# Supplementary Note: Sequence edits at the interface between a minibinder and a DUF4867 family protein

The target is a DUF4867 family protein from *Pediococcus acidilactici*; the sequence shown may be one domain of it. The binder is a 77-residue minibinder.

Target sequence: MKSAGMLFGGMALSAGQCVGHCDAFSAIEFHQGSEVNITFSDVIMVLGKRRDLRNYEFHAVDDVQIFYIPQGTVFEMFSDTLHYSPIEVTLAGFKAVVVVLNGTNESLPSSFKTHNPMLVKKNKFQLAHATRTDKVKAGILPGVKGPLVQVRPIQD

Starting design: MRAAALRALRRLGVNASALYPPDAPRRARFEIVLTDPDGDEPVTVRVDVETDERGRVTHHRVEQSGRGIRLPFYVVV

The predicted pose of the binder on its target:
Amino acid sequence: MKSAGMLFGGMALSAGQCVGHCDAFSAIEFHQGSEVNITFSDVIMVLGKRRDLRNYEFHAVDDVQIFYIPQGTVFEMFSDTLHYSPIEVTLAGFKAVVVVLNGTNESLPSSFKTHNPMLVKKNKFQLAHATRTDKVKAGILPGVKGPLVQVRPIQD
Amino acid sequence: MRAAALRALRRLGVNASALYPPDAPRRARFEIVLTDPDGDEPVTVRVDVETDERGRVTHHRVEQSGRGIRLPFYVVV
Repeated sequence: MKSAGMLFGGMALSAGQCVGHCDAFSAIEFHQGSEVNITFSDVIMVLGKRRDLRNYEFHAVDDVQIFYIPQGTVFEMFSDTLHYSPIEVTLAGFKAVVVVLNGTNESLPSSFKTHNPMLVKKNKFQLAHATRTDKVKAGILPGVKGPLVQVRPIQD
Repeated sequence: MRAAALRALRRLGVNASALYPPDAPRRARFEIVLTDPDGDEPVTVRVDVETDERGRVTHHRVEQSGRGIRLPFYVVV
């Protein structure tokens, strides 16, 4: 078997730990093929559907549902599920294992041409909230509309 | 895991299941803050969640300040 695992029907996979801090639903994305997560901390996921994209716009409140997902959960997001980074619920940050098709998130060849303005990396289709000025300056469409959704852990 | 939360996840194209149970009760307290770029006052949703050592939710309190926004919130256990 090439470097493929058995989870995706024999396709090559990329698996990695995502450990860090994210306190805002400041972008939304999808991948062709499922993404599987295993949570090693409690997280919040803000989720939507590709069918609710209209003219490359998506509303951060009207078009989402918000989920508290405890540690020790495995979940598979289908290709048409819009998502972003897990959001932390404690100041320690979040920890998860993420599995996607191999090649996802790699830089696109400079010769690659597409008519889909959401495509930002191999197999990554993203829109940003306008408050992510770094993403907008990098050419990511500011299509996530409405308020910025943030999470602040509460300490004692 | 709560059946209603799992159904909501399924409607969004997400299959979820418990991989391992927690060994101890847990508590999470946090705020979800909605900041309108054009507005002066944020909307805040305070959340307090407790689970037992079997992963069952034993306490779930959600309190919203501010008006005009309805925020669906589900607990997955």

## The site

The binder lies against a mostly β-stranded face of the target. Its strand 1 runs along target residues G72 to F78, strand 2 along L148 to I154, and strand 5 beside I66 and Y68, all joined by backbone hydrogen bonds. Between these seams, binder side chains cover a nonpolar surface that includes target I44, I66, F67, Y68, F75, V89 and V151. Charge sits around it: target D42 faces binder R26, and target R152 faces binder E31.

Each design below edits the best one so far, called the template. Structures and outcomes alike are computed, and no experiment has yet checked any of these effects.

## Helix 1, strand 2 and the C-terminal end

The first design combines R to D at position 11, V to S at position 33, T to I at position 35 and V to Y at position 76. In the template, R11 only grazes target K49 and R51, V33 rests on R152, T35 pairs through its backbone with L148, and V76 covers F67 and I69. The design scores below the template, which is kept. S33 and I35 hold their backbone bonds, but S33 no longer covers R152, and Y76 exchanges F67 and I69 for T73. Lost nonpolar contact may contribute, though the four edits cannot be separated.

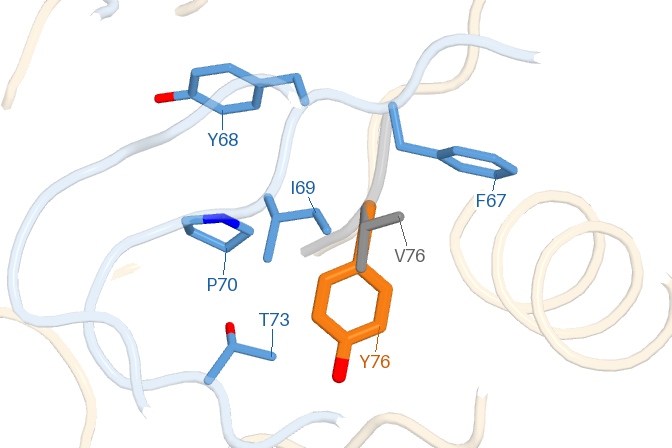
V to Y at position 76, near target F67, Y68, I69, P70 and T73; old side chain gray, new one orange, target residues blue. Throughout, dashed lines are the polar contacts of just the one model drawn; the discussion ignores those that don't recur across predictions.

The next design changes F to Q at position 30 and P to N at position 37. F30 sits mid-strand against target I44, Y68, V89 and V151, while P37 lies at the edge, just within reach of G146 and P147. The design scores far below the template and is not carried forward. Q30 loses Y68, and neighboring E31 loses its salt bridge with R152. A polar amide probably suits this nonpolar pocket poorly.

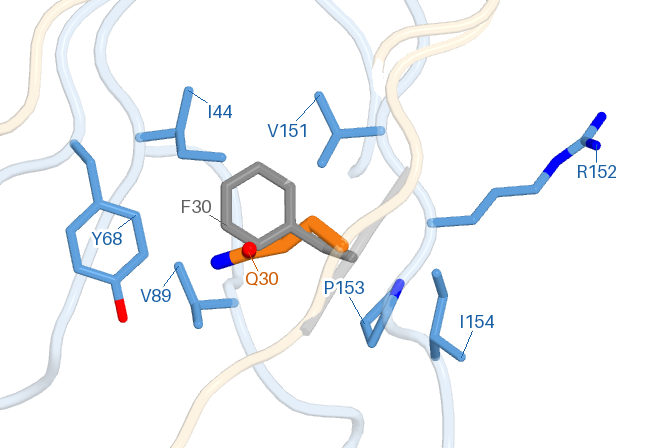
F to Q at position 30, near target I44, Y68, V89, V151, R152, P153 and I154.

Strand 5 comes next, with Y to R at position 74 and V to T at position 77. Y74 lies on target F67 and pairs through its backbone with I66 and Y68; V77 only skims P70. This design is expected to be a weaker binder, so the template stays. Yet R74 keeps those contacts and adds a hydrogen bond to Q65, and T77 settles on P70. The contacts do not explain the drop.

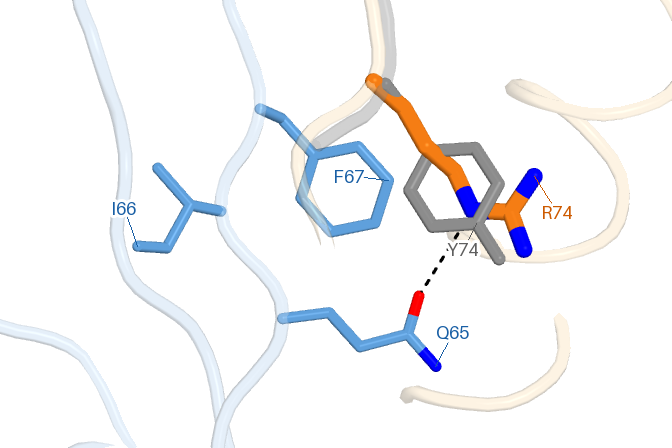
Y to R at position 74, near target Q65, I66 and F67.

Another design pairs R to Y at position 11 with R to T at position 26. R11 has its slight contact with target K49 and R51; R26 forms a salt bridge with D42 and lies along Q71. The design scores below the template, which remains in place. Y11 gains a hydrogen bond and packing at R51, whereas T26 keeps only a hydrogen bond to D42. Losing the charge pair may outweigh the gain at R51.

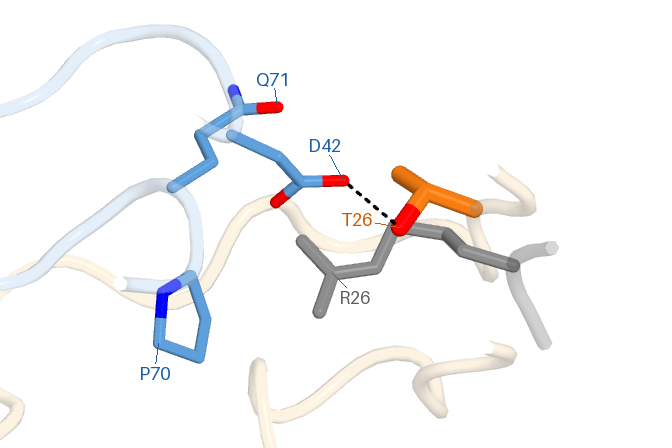
R to T at position 26, near target D42, P70 and Q71.

## The P147 edge and the charges at D42 and R152

Here L becomes V at position 34 and P becomes L at position 42. L34 touches target V61 and P147 from strand 2; P42, on strand 3, has no steady target contact. The design scores above the template, and both edits are carried forward. V34 gives up V61 but keeps P147, where L42 now joins it. Elsewhere, Y20 reaches Q71 and E41 forms a salt bridge with R152. The added nonpolar cover on P147 may help, but neither edit is tested alone.

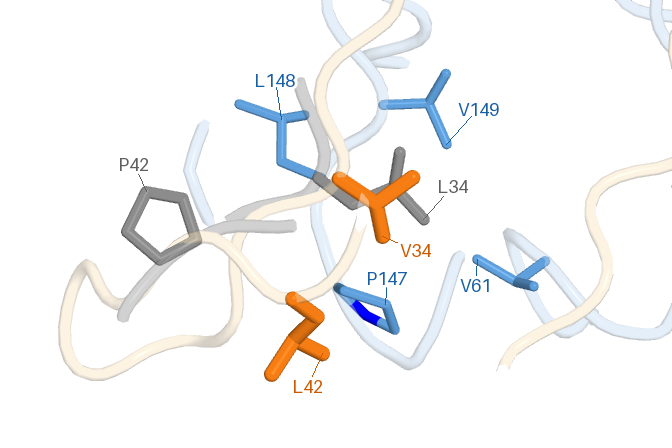
L to V at position 34 and P to L at position 42, near target V61, P147, L148 and V149.

From this new template, a design makes four edits: S to A at position 17, R to E at position 26, V to D at position 33 and E to D at position 41. S17 pairs through its backbone with target V74, R26 bridges to D42, V33 covers R152, and E41 bridges to R152. The design is expected to be a much weaker binder, and none of its edits is kept. A17 holds its backbone bond. D33 gains a salt bridge with R152 as D41 loses one, while E26 bonds to Q71 but sits near D42. Repulsion between those two acids is a likely cost.

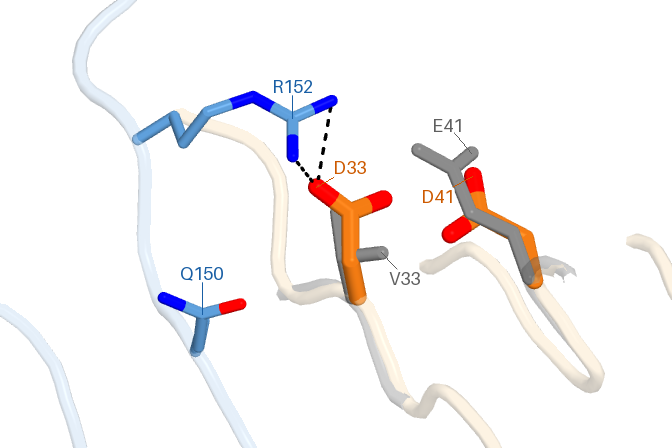
V to D at position 33 and E to D at position 41, near target Q150 and R152.

## Strand 1 and the loop that follows

The next pair is L to I at position 19 and R to Q at position 26. L19, in the loop after strand 1, covers target I38 and V74 and pairs through its backbone with G72; R26 again bridges to D42. The design scores below the template, which is unchanged. I19 merely brushes G72 and T73, and Q26 trades D42 for a hydrogen bond to Q71. A18 takes up contact with V74, perhaps too little to replace the nonpolar contact lost at position 19.

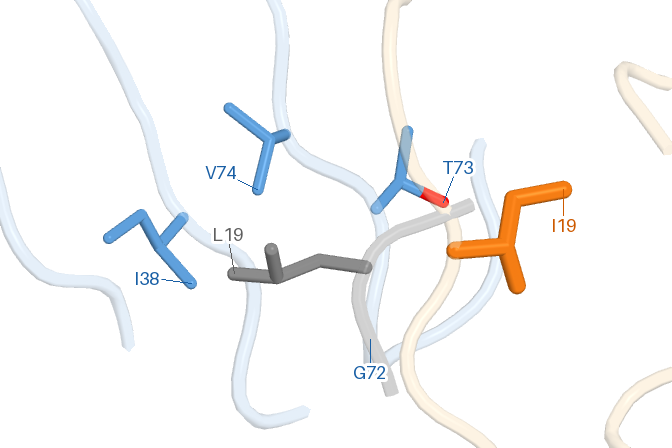
L to I at position 19, near target I38, G72, T73 and V74.

Two alanines change next: A to E at position 8, on helix 1 against target F67, and A to L at position 16, on strand 1 against F75. The design scores level with the template, and neither edit is adopted. E8 stays on F67, while L16 moves to T73. A18 now pairs with V74 as L19 lets go of I38, G72 and V74. These gains and losses may roughly cancel.

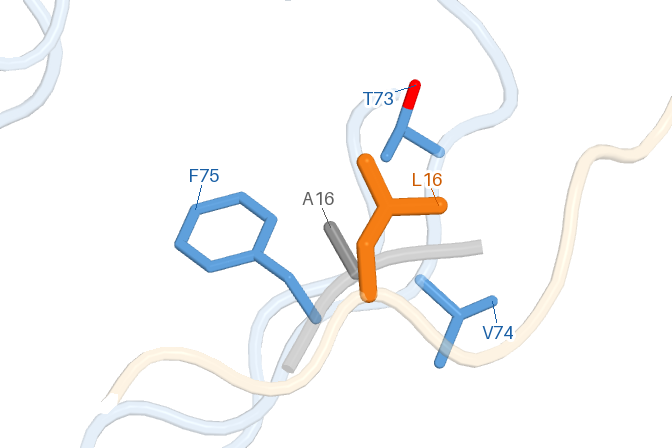
A to L at position 16, near target T73, V74 and F75.

Four edits follow: N to L at position 15, P to L at position 21, V to L at position 45 and L to I at position 71. N15 pairs through its backbone with target E76 and lies on F78; P21 and V45 have no steady target contact; L71 lightly touches V61 and I66. The design is expected to be a stronger binder, and all four edits enter the template. L15 keeps both contacts, L21 reaches G72, and I71 sits more firmly on I66. L45 still touches nothing on the target. Extra nonpolar surface probably helps, though its best source is unresolved.

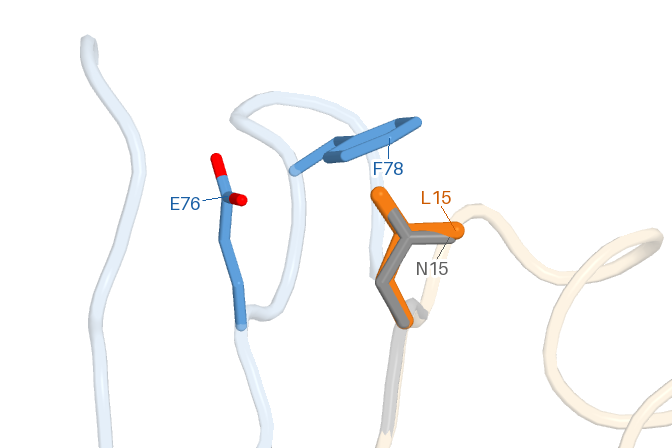
N to L at position 15, near target E76 and F78.

The same stretch changes again, with V to I at position 14, L to N at position 15, L to R at position 19 and Y to L at position 20. V14 covers target F75 and M77, L15 covers F78, L19 covers G72 and V74, and Y20 only grazes G72. The design scores far below the template, which stands. I14 adds L47 and N15 bonds to E76, but R19 shifts to P70, and G13 loses its backbone bonds to F78 and T81. Less nonpolar cover at F78 is one plausible cost among several.

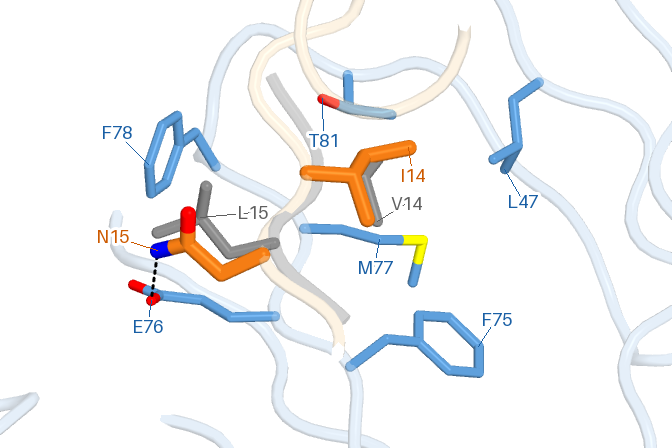
V to I at position 14 and L to N at position 15, near target L47, F75, E76, M77, F78 and T81.

A smaller set tests L to R at position 19 with F to Y at position 30. L19 lies on target G72 and V74; F30 fills the pocket of I44, Y68, V89 and V151. This is expected to be a much weaker binder, and the template is retained. R19 keeps only its backbone bond to G72, whereas Y30 keeps all four neighbors. Adding polar groups at two nonpolar positions may be costly, but the design cannot say which matters more.

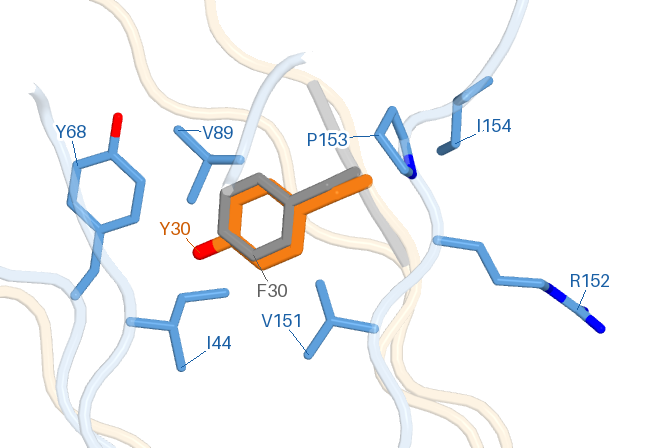
F to Y at position 30, near target I44, Y68, V89, V151, R152, P153 and I154.

## The G13 turn, strand 2 and strand 5

Next come G to W at position 13, E to Y at position 31, V to Y at position 33 and I to Q at position 71. G13 bonds through its backbone to target F78 and T81, E31 bridges to R152, V33 covers R152, and I71 sits on I66. The design scores far below the template, and no edit is retained. The binder shifts: W13 loses the target, and helix residues A8 and L9 leave F67. Y31 loses the salt bridge, Y33 gains a hydrogen bond to R152, and Q71 slips away from I66. The bulk of tryptophan in place of glycine may help cause the shift.

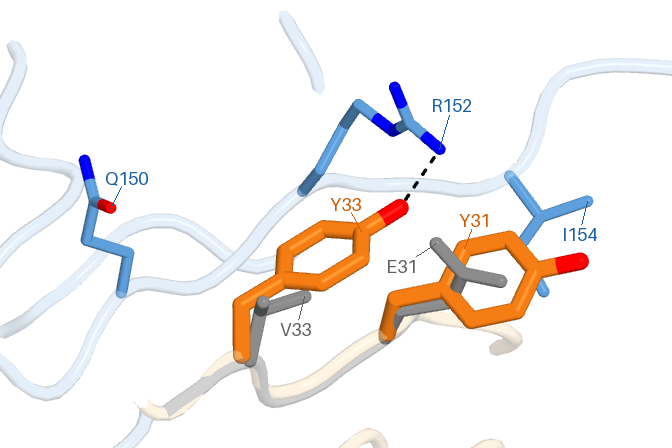
E to Y at position 31 and V to Y at position 33, near target Q150, R152 and I154.

R to K at position 26 is now joined by T to I at position 35. R26 bridges to target D42 and lies on Q71; T35 pairs through its backbone with L148. The design scores about the same as the template, which is not replaced. K26 keeps the salt bridge but leaves Q71, and I35 adds contact with Q150. A28 loses Y68 and L42 loses P147. Preserving the positive charge opposite D42 may explain why so little changes.

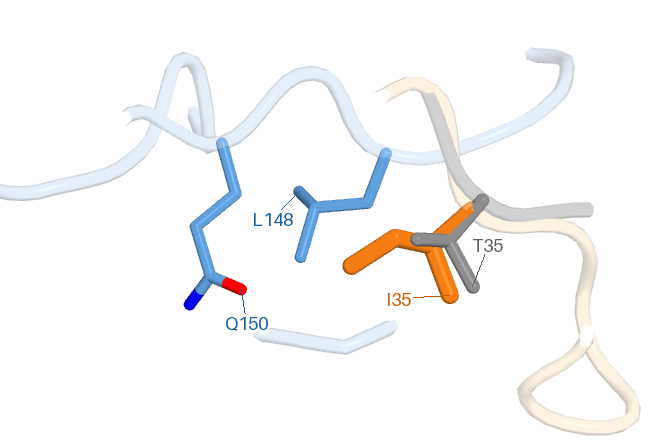
T to I at position 35, near target L148 and Q150.

The same R to K at position 26 returns with A to V at position 28, where the alanine touches target Y68. This design, too, is predicted to bind about as well as the template, and the template is kept. K26 again holds D42, while V28 turns from Y68 to V89. V76 loses F67, but Y20 and L21 gain backbone bonds to G72 and Q71. One nonpolar neighbor replacing another at position 28 fits the small effect.

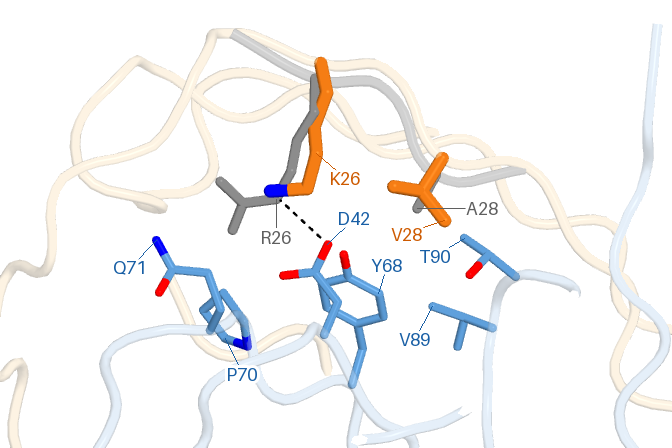
A to V at position 28 and R to K at position 26, near target D42, Y68, P70, Q71, V89 and T90.

A four-edit design has R to H at position 26, L to E at position 42, P to V at position 72 and Y to L at position 74. R26 bridges to target D42, L42 covers P147, P72 lies on Q65, and Y74 covers Q65 and F67. It scores on a par with the template and is not taken up. H26 retains a hydrogen bond to D42, E42 barely meets R152, V72 keeps its contacts, and L74 stays on F67. P37 moves onto P147, perhaps making up for the nonpolar contact lost at position 42.

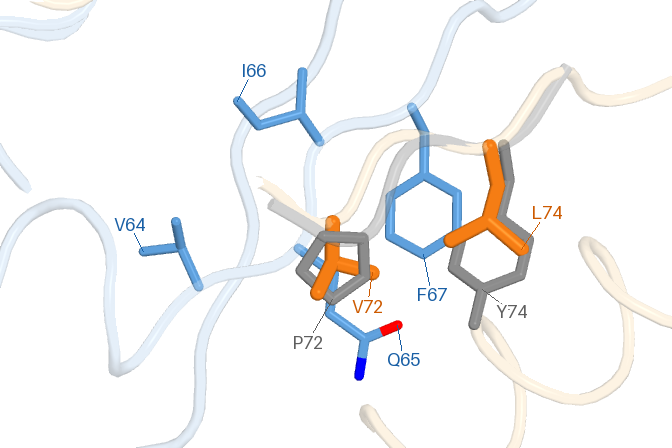
Y to L at position 74 and P to V at position 72, near target V64, Q65, I66 and F67.

## The central pocket and the F78 seam

Another design joins V to P at position 14, R to K at position 26, F to W at position 30 and D to Y at position 36. V14 covers target F75 and M77, R26 bridges to D42, F30 fills its pocket, and D36 lies at the margin near P147. The design scores far below the template, which holds. The model does not settle on a reliable placement, so there are no new contacts to interpret. Proline, often disruptive within a strand, is one suspect; the larger ring at position 30 is another.

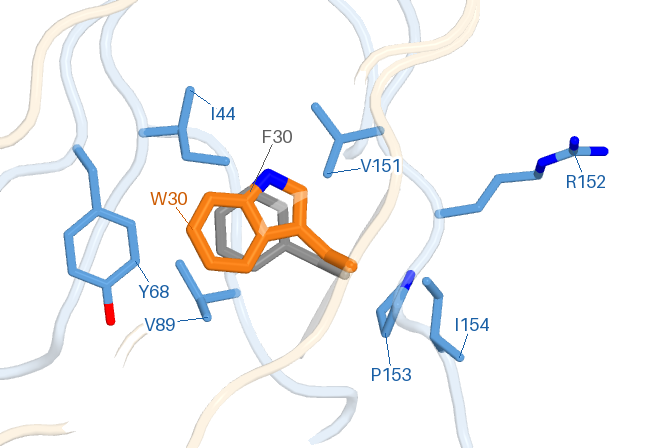
F to W at position 30, near target I44, Y68, V89, V151, R152, P153 and I154.

Then come R to Q at position 11, L to E at position 15, D to L at position 36 and F to W at position 73. R11 and D36 have only slight target contacts, L15 lies on F78, and F73 covers I44, I66 and Y68. This is expected to be a much weaker binder, so the template persists. E15 keeps its contacts with E76 and F78, but W73 holds only I66, and V76 loses Y68 and P70. A charge against nonpolar F78 may also hurt.

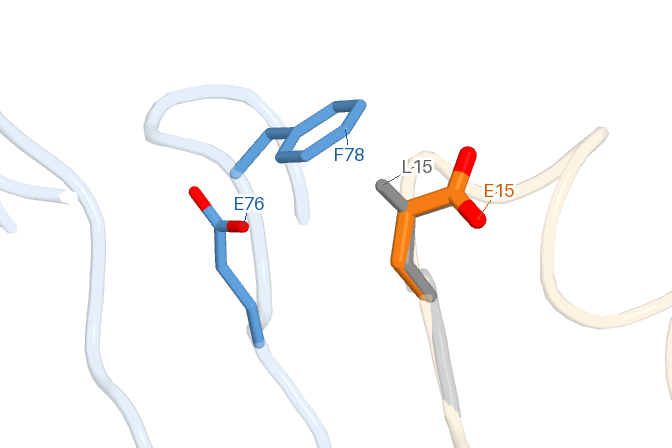
L to E at position 15, near target E76 and F78.

L to I at position 9, G to R at position 13, L to Q at position 15 and P to S at position 37 form the next set. L9 lies on target F67, G13 bonds through its backbone to F78 and T81, L15 covers F78, and P37 grazes G146. The design scores below the template, and its edits are dropped. All four positions lose steady contact with the target, and L12 leaves G48, K49 and Q65. A large charged side chain replacing G13 may contribute.

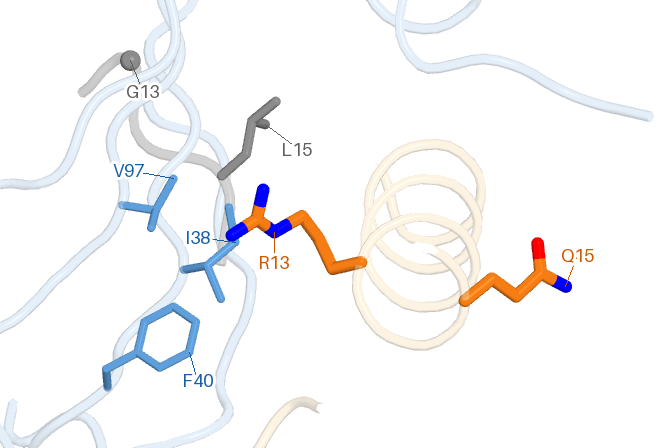
G to R at position 13 and L to Q at position 15, with the old binder laid onto the new pose, near target I38, F40 and V97.

The next design carries A to S at position 5, L to V at position 9, L to R at position 19 and F to Q at position 30. A5 and L9 meet target F67, A5 only lightly; L19 covers G72 and V74, and F30 fills the central pocket. It scores far below the template and is set aside. With no dependable predicted placement, its contacts cannot be read. Polar replacements at positions 19 and 30 are plausible causes, but they are not separated.

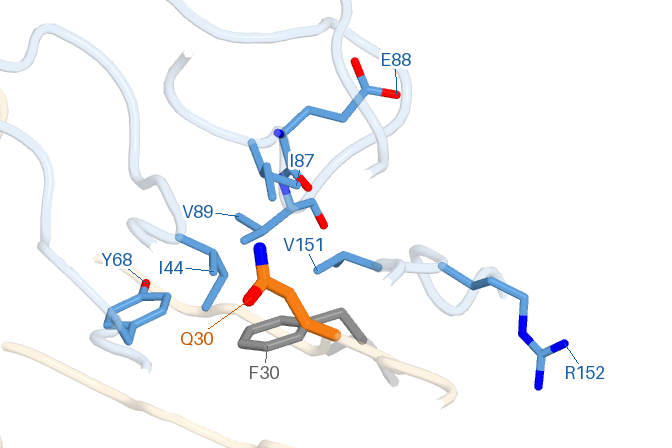
F to Q at position 30, with the variant laid onto the earlier design's pose, near target I44, Y68, I87, E88, V89, V151 and R152.

## The final design

The best design is therefore the template with L15, L21, V34, L42, L45 and I71. It is expected to be a much stronger binder than the starting design, and its interface is predicted with confidence.

Final design: MRAAALRALRRLGVLASALYLPDAPRRARFEIVVTDPDGDELVTLRVDVETDERGRVTHHRVEQSGRGIRIPFYVVV

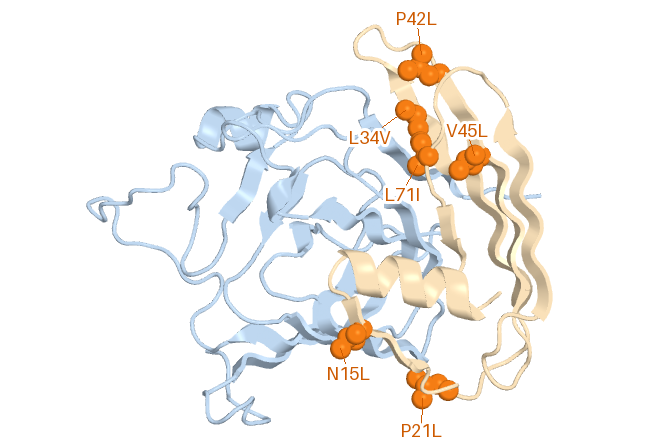
The whole final complex, with the target pale blue, the binder pale orange and the side chains that differ from the start shown as orange spheres.

## What this target wants from a binder

The predictions favor a nonpolar center framed by strand pairing and a few well-placed charges. Position 30 matters most clearly: phenylalanine fits among target I44, Y68, V89 and V151, and every design with Q, Y or W there scores far lower, although always with other edits present. Position 19 favors leucine against G72 and V74; designs with isoleucine or arginine all fall.

Position 15 favors a nonpolar side chain on F78. Leucine arrives in an improved design, while N, E and Q appear in weaker ones. Isoleucine at position 71 suits I66, and leucine at position 42 can cover P147, though a design with glutamate at 42 holds level. Position 13 is best left as glycine, since designs with W or R there lose its backbone bonds.

Position 26 favors a positive charge facing target D42. Lysine appears in two designs that hold level, whereas glutamate, which brings like charges together, appears in a large loss. E31 suits R152, and V33 is best left alone. Positions 28 and 35 seem more tolerant of nonpolar changes.

What to avoid, then, is polarity in the central pocket, negative charge near D42 and bulk at G13. Because most edits were made together, these remain preferences to test one at a time.